Student: Which surface does this antibody Fv cover on its target, a citrate lyase acyl carrier protein from an unclassified Desulfovibrio?

Tutor: Mainly a helical face rich in charged and polar residues, plus a neighboring loop. All structures and binding outcomes here come from computation, not measurement.

Student: The target sequence is MHLSKIGEAGSAERGDILVTVTPAQEAGIQVELTGKPVILKQFGRQIKELIAETAAKSGVQHALISAKDGGALDCTIKARVRAAIQRAV

The starting design is VH: EVQLQQSGPELVKPGASVKISCKASGYTLTSRDFNWVKQSHGKSLEWIGDIYEYFGETSYNQKFKARATLTVDKSSSTAYMELRSLTSEDSAVYYCVKEYRESRGGYYSNVWGTGTTVTVSS VL: DIVMTQSPASLAVSLGQRATISCRASKSLNLLGQSFLHWYQQKPGQPPKLLIYLASNLHSGVPVRFSGSGSGTDFTLNIHPVEEEDVATYYCQHDYDVPYTFGSGTKLEIK

Predicted complex (target, then binder):
């Protein structure tokens, strides 16, 4: 899949996640996650994996994905990642 | 169901190193951490550290950090723990533990490996 | 490090009676309305087996005679009614923060 621009979906509001997909030159999907420190300490690794896997399954091979977590459920995280990717094509 | 098969027992001399393998097999919904736990004389349990399979990111108990190295081979779902500069106090059973938790809590599960007995003897 | 204080060290209980095992953490284990405290059973020659997760949730395949309660710093594992197959050592463990630490164990015997 080819990414040609920045795509964004969601919000940082309670129960949501703001996802920003930026095309990258370097191989792989890099995930930068921000949110409440106590939540990231406990769940940050698996939230980042969920984001990276969702992007990879959508065919992304080169991207920087920045996410601001507002407490989103896994299904919301997946939906926002897919939407942000589509908006980056 | 996930099963964790560990490498066989090790008999080593003081000052040596040991590298223990832990191969995950069976159905897995998601990969999470491989943890390593030491159990001395069938009693006290000590957490050594973890490695997050997807990113290769590690955390260590400071007690072991200078002597332990955790790695993972994602293609074979095999985790490794190397422990260096062994003394008689390192004689123990070492377990790998693969855990799963939901991103917001509410569910947690884990599976323990078969255990690897390390005996440090002159 | 969070210290996990487990009591008693050993416990002898008649068949059919209640066994009560206590675990205290040196710091609150609460996050998101959940306590990051787990209970394990270990029989001789076997690895530990998860019984109760997040203080009070029964892990799959564990008999309902096991139950966990408590929050924050004070936790209890109950076994009622106690059966012969429950002879084992029981451990509490937190995964709230690094390093994860375990209680020293409670050996349950039938008297």

Tutor: Numbering runs sequentially along each chain. Binder residues are labelled heavy or light; unlabelled ones are the target's. Each trial is compared with the template, the best design so far.

Student: What about heavy S103T, in CDR-H3? The serine rests against Q46 and hydrogen-bonds to D74.

Tutor: It is predicted to stabilize the complex and becomes the template. Threonine keeps the D74 bond, adds one to the A72 backbone, and meets I47 and I77. Its extra methyl probably suits those hydrophobic neighbors.

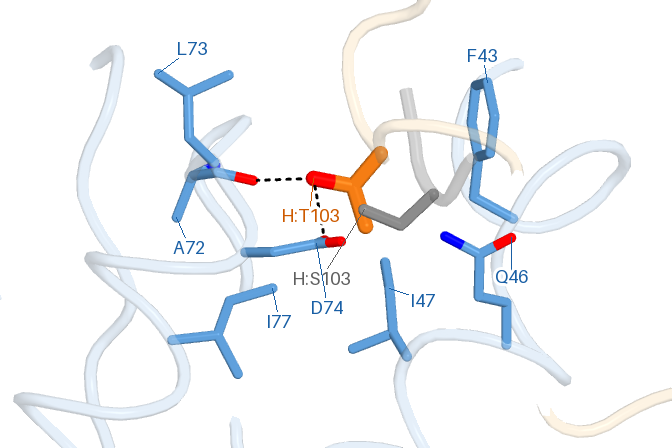
Heavy S103T near I47, A72, D74 and I77, with the old side chain gray, the new orange and target residues blue. Only one of the repeated predictions is pictured each time, with dashes for its possible hydrogen bonds; the text counts only contacts that most of the models share.

Student: Next come heavy Y54N, heavy R101S and light F36L. The originals touch E49 and A52, Q46, and Q42 and F43, respectively.

Tutor: A large predicted loss. The new heavy residues hydrogen-bond to E49 and Q46, but the leucine only grazes Q42. Losing two aromatic rings may outweigh those bonds.

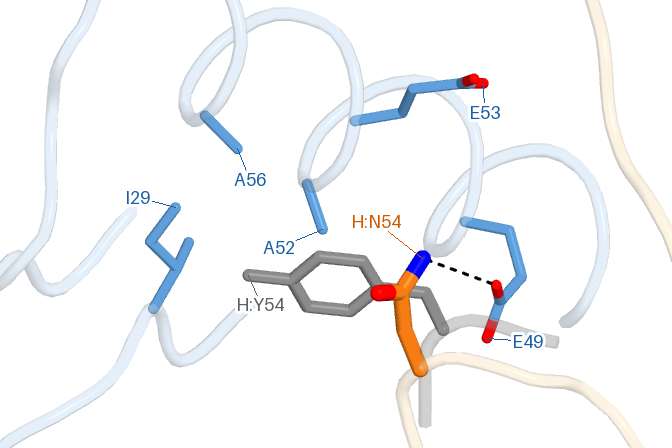
Heavy Y54N near E49, A52 and E53.

Student: And heavy R32G with heavy Y54V? The arginine forms a salt bridge with E53, and the tyrosine lies against A52.

Tutor: Predicted affinity is much lower. No reliable pose emerges, so blaming the lost charge or ring is guesswork.

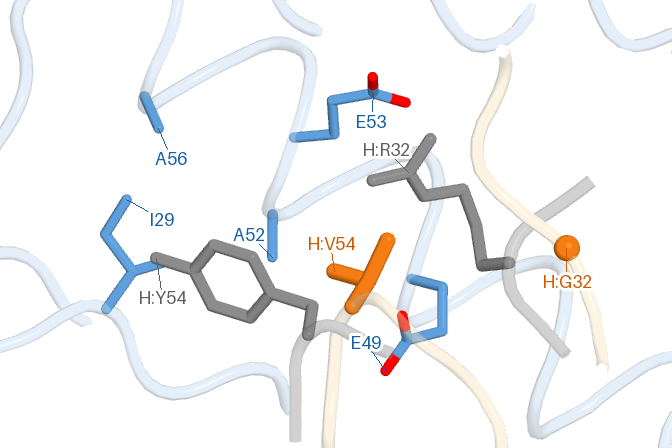
Heavy Y54V and R32G near E49 and E53, laid onto the template's pose.

Student: Suppose heavy Y54N comes with heavy R104S and light L31V. That arginine lies along G71 to L73, and the leucine touches V38 and Q42.

Tutor: The predicted effect is strongly negative. Asparagine again bonds to E49, but serine and valine hardly reach their partners, suggesting too little bulk.

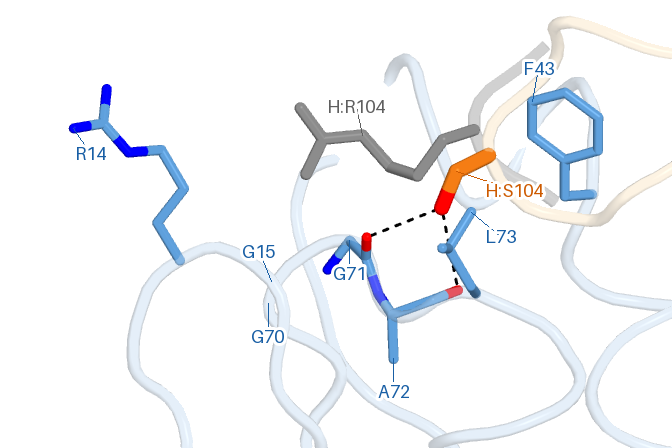
Heavy R104S beside G71, A72 and L73.

Student: Heavy E102 contacts L73 and bonds to the D74 backbone, despite sharing D74's charge. What does heavy E102K do?

Tutor: It is predicted to weaken binding. Lysine forms no salt bridge with D74 and merely brushes F43. Glutamate's fit apparently outweighs the repulsion.

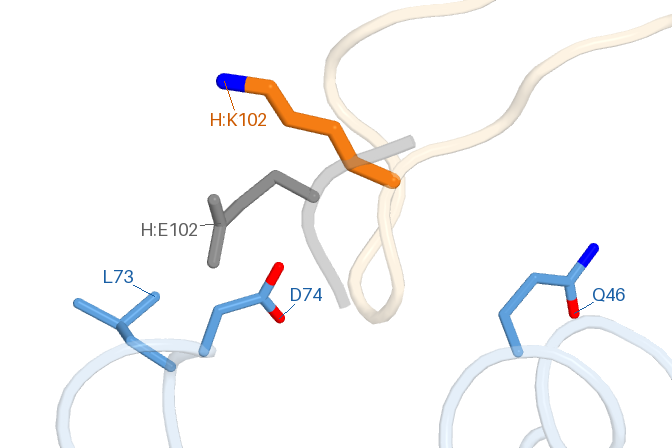
Heavy E102K near L73 and D74.

Student: What of heavy Y52H, heavy R104N and light L31M? The tyrosine spans R45, Q46 and E49; the others touch the G71 loop and V38 and Q42.

Tutor: They are predicted to destabilize the complex greatly. The pose is too uncertain for contacts to explain why.

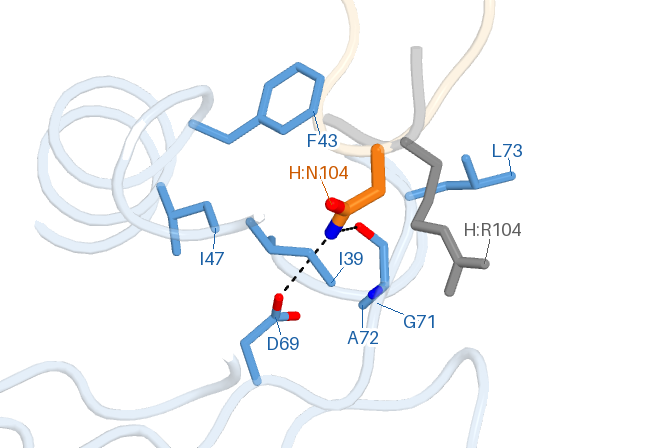
Heavy R104N with D69, G71, A72 and L73.

Student: And heavy Y52N alone, changing that same tyrosine over R45, Q46 and E49?

Tutor: The predicted loss is large. Asparagine hydrogen-bonds to E49 but gives up the packing. A broad ring probably covers these long side chains as a small amide cannot.

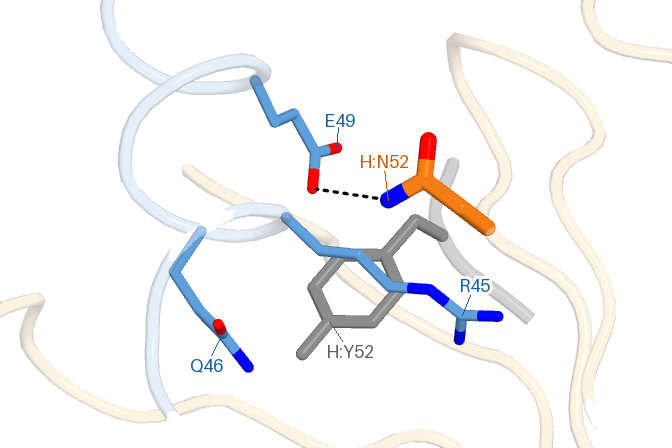
Heavy Y52N against R45, Q46 and E49.

Student: How about heavy Y54L alone? The tyrosine touches A52, and its backbone bonds to E49.

Tutor: Predicted affinity falls sharply, with no dependable pose. Hydrophobicity alone seems insufficient here; the flat ring may matter.

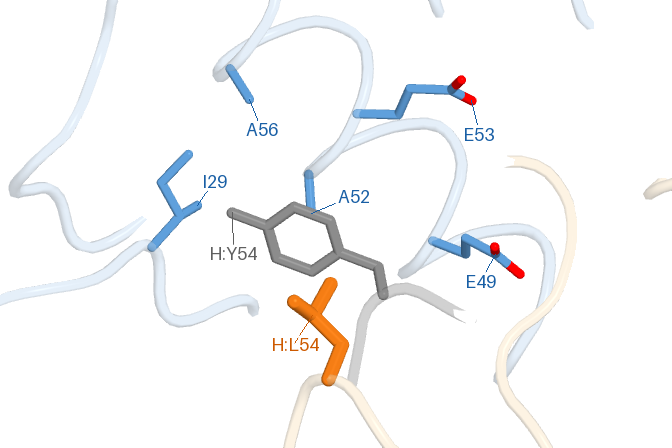
Heavy Y54L with E49, A52 and E53.

Student: Then heavy R32F and heavy R101H? The first arginine contacts E49 and E53; the second bonds to Q46 through its backbone.

Tutor: Together they are predicted to weaken binding severely. Phenylalanine finds no lasting partner, and histidine scarcely meets Q46. Losing the E53 salt bridge may contribute.

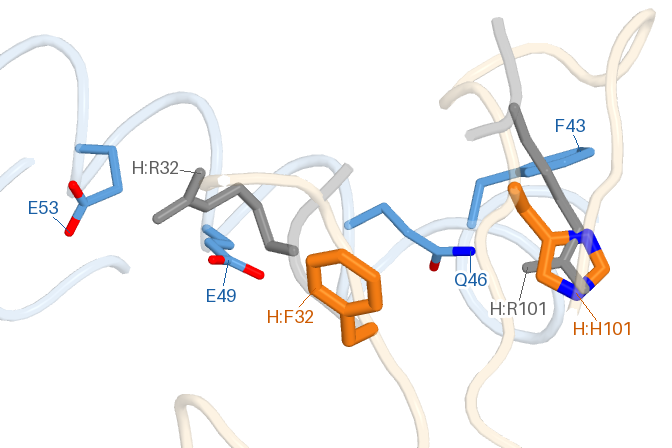
Heavy R101H and R32F near Q46, E49 and E53.

Student: Consider heavy S59Y, R104Y and G105S. The serine bonds to R45, the arginine lines the G71 loop, and the glycine skims F43.

Tutor: Predicted affinity is about unchanged, so the template stays. Heavy Y104 packs against I39, G71 and A72 and bonds to D69, while the other two make only glancing contact. This may offset the lost R45 bond.

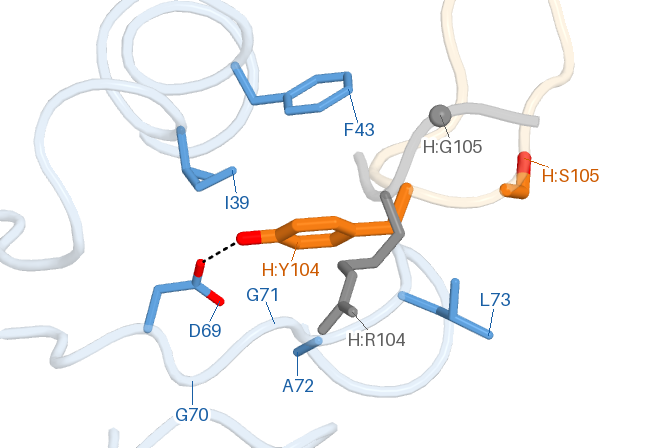
Heavy R104Y and G105S near I39, D69, G71 and A72.

Student: What if heavy R104Y, on that loop, accompanies heavy Y54K and E57S? Those originals lie against A52 and R45.

Tutor: The predicted effect is heavily negative, and no trustworthy pose appears. Since heavy Y104 was tolerated before, suspicion falls on the other two.

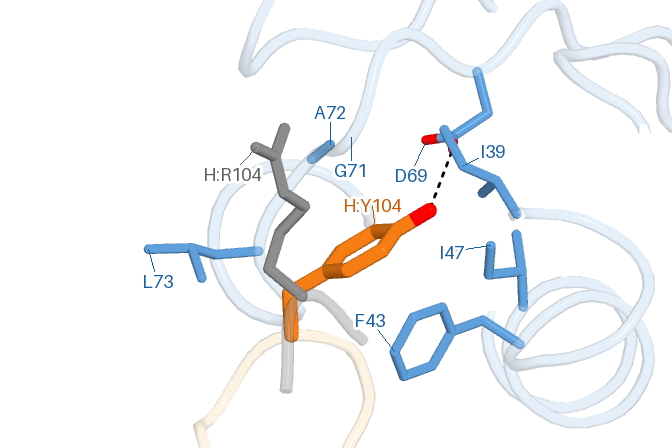
Heavy R104Y with I39, D69, G71 and A72.

Student: Now heavy E99K with light L31I? The glutamate has no consistent target contact; the leucine touches V38 and Q42.

Tutor: A predicted gain, and both join the template. Isoleucine keeps Q42, lysine makes no steady contact, and heavy R101 gains a bond to the Q42 backbone. The effect may be indirect, and neither mutation can claim it alone.

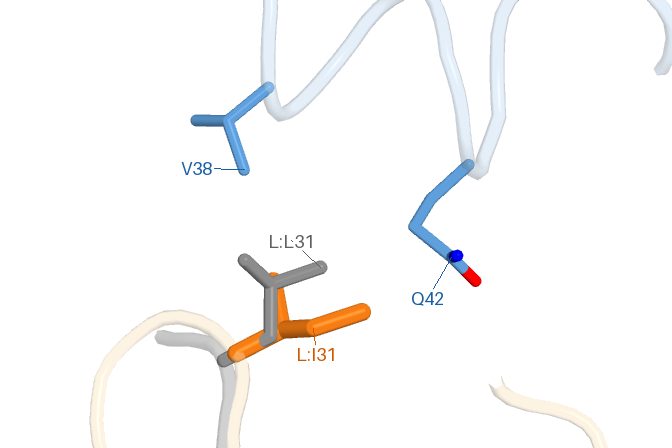
Light L31I beside V38 and Q42.

Student: How do heavy F55S, light I31K and light Y100Q fare? The phenylalanine packs against V31, K48 and A52, the isoleucine against Q42, and the tyrosine grazes R45.

Tutor: They are predicted to destabilize the complex substantially. Serine bonds to E49 and lysine to Q42, while glutamine has no stable partner. Those bonds probably cannot replace the phenylalanine's nonpolar packing.

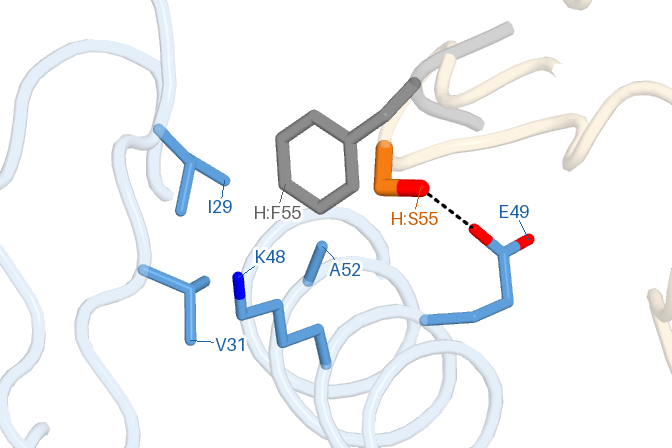
Heavy F55S near V31, K48, E49 and A52.

Student: Heavy L29, in CDR-H1, only just reaches E53. What happens with heavy L29R?

Tutor: Predicted affinity is lower. Arginine holds no target contact, and heavy E53 and Y54 lose their backbone bonds to E49. Perhaps a charge here unsettles the neighboring loops.

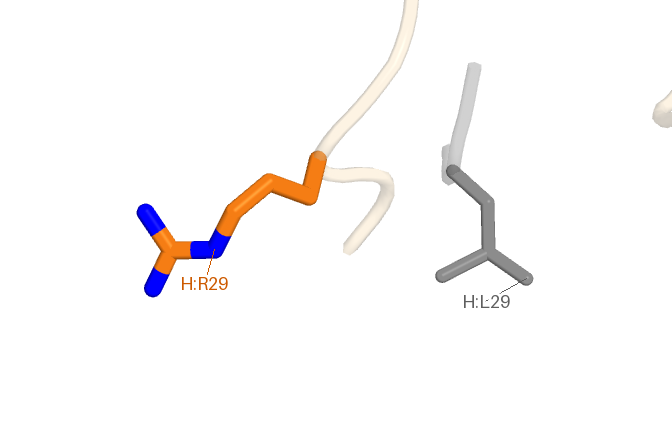
Heavy L29R, with the old binder laid onto the new pose and no target residue close enough to draw.

Student: And heavy L29F, Y54F and R101G? The leucine skims E53, the tyrosine contacts E49 and A52, and the arginine engages Q42, F43 and Q46.

Tutor: This set is predicted to strengthen binding and becomes the template. Heavy F54 keeps the E49 backbone bond and covers A52, E53 and A56. Heavy F29 has no steady target contact, and heavy G101 just brushes D74. The wider ring packing may help, but no mutation is isolated.

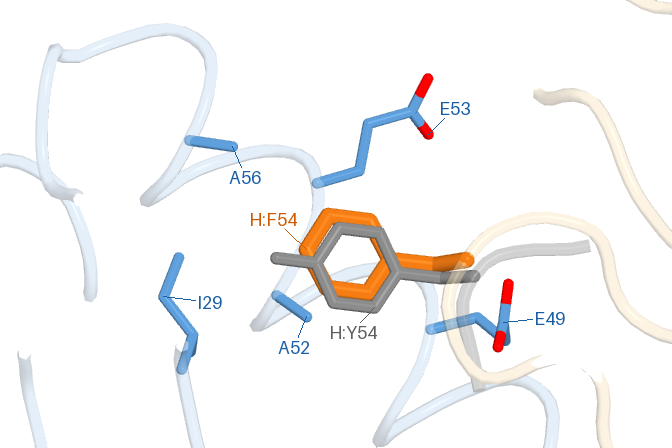
Heavy Y54F against E49, A52, E53 and A56.

Student: Heavy R104 now pairs with D69, touches G71 and bonds to the A72 backbone. What about heavy R104K?

Tutor: The predicted effect is neutral, and the template stands. Lysine keeps those interactions and also meets I39 and F43, so either long cation seems to serve.

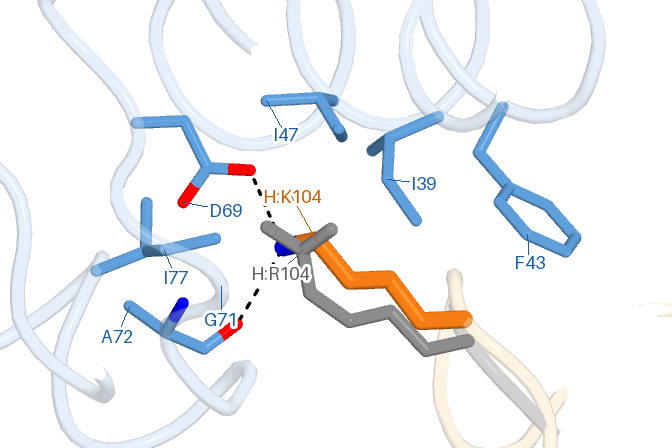
Heavy R104K near I39, F43, D69, G71 and A72.

Student: And light D97S, in CDR-L3, where the aspartate barely reaches K41?

Tutor: Predicted affinity hardly moves, so arginine-free or not, nothing is carried forward. Serine makes no regular contact, suggesting the aspartate contributes little.

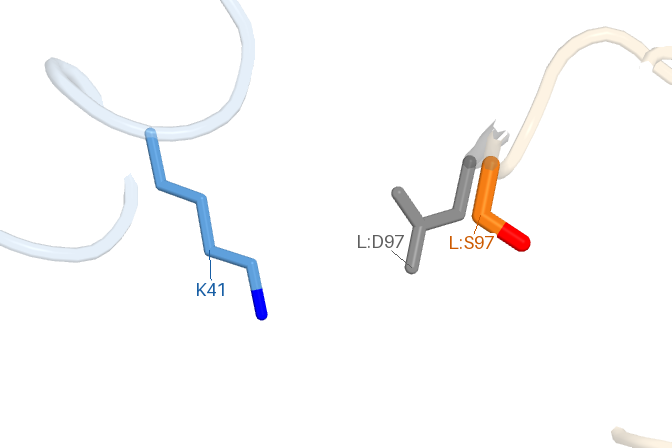
Light D97S near K41.

Student: What about heavy F54Y, heavy E102A and light I31Y? The originals cover A52 to A56, L73 and D74, and Q42 and F43, respectively.

Tutor: That is a large predicted loss. Heavy Y54 bonds to E53 but leaves A56, alanine scarcely touches D74, and light Y31 shifts to V38 and I39. Earlier templates carried heavy Y54, so the other two may be more responsible.

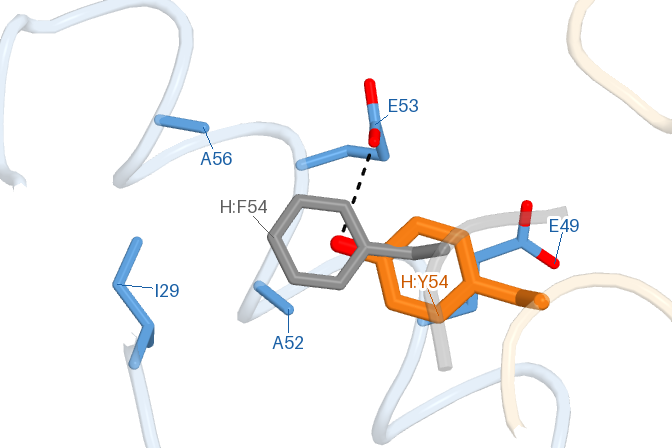
Heavy F54Y near E49, A52, E53 and A56.

Student: Which design is best overall?

Tutor: The template carrying heavy L29F, Y54F, E99K, R101G and S103T with light L31I. Its modelled interface is confident, and its predicted affinity is far higher than the starting design's.

Its sequence is VH: EVQLQQSGPELVKPGASVKISCKASGYTFTSRDFNWVKQSHGKSLEWIGDIYEFFGETSYNQKFKARATLTVDKSSSTAYMELRSLTSEDSAVYYCVKKYGETRGGYYSNVWGTGTTVTVSS VL: DIVMTQSPASLAVSLGQRATISCRASKSLNILGQSFLHWYQQKPGQPPKLLIYLASNLHSGVPVRFSGSGSGTDFTLNIHPVEEEDVATYYCQHDYDVPYTFGSGTKLEIK

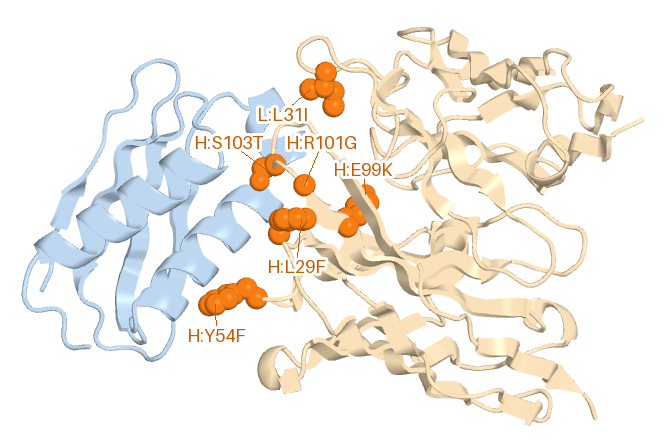
The final complex, with the target pale blue, the binder pale orange and side chains that differ from the start as orange spheres.

Student: So what does this target want from a binder?

Tutor: The predictions favor aromatic rings along the helix from R45 to A56: tyrosine at heavy 52, phenylalanine or tyrosine at heavy 54, and probably phenylalanine at heavy 55. Around D69 to D74, they favor glutamate at heavy 102, threonine at heavy 103, and a long side chain at heavy 104, where arginine and lysine do similarly and tyrosine appears tolerable. Light I31, L32 and F36 supply hydrophobic cover for I39, Q42 and F43, and heavy R32 seems worth keeping, though these are less directly tested.

They disfavor positive charge at heavy 29 or 102, leucine at heavy 54, and trading the CDR-H2 rings for small polar residues, even ones that form new hydrogen bonds.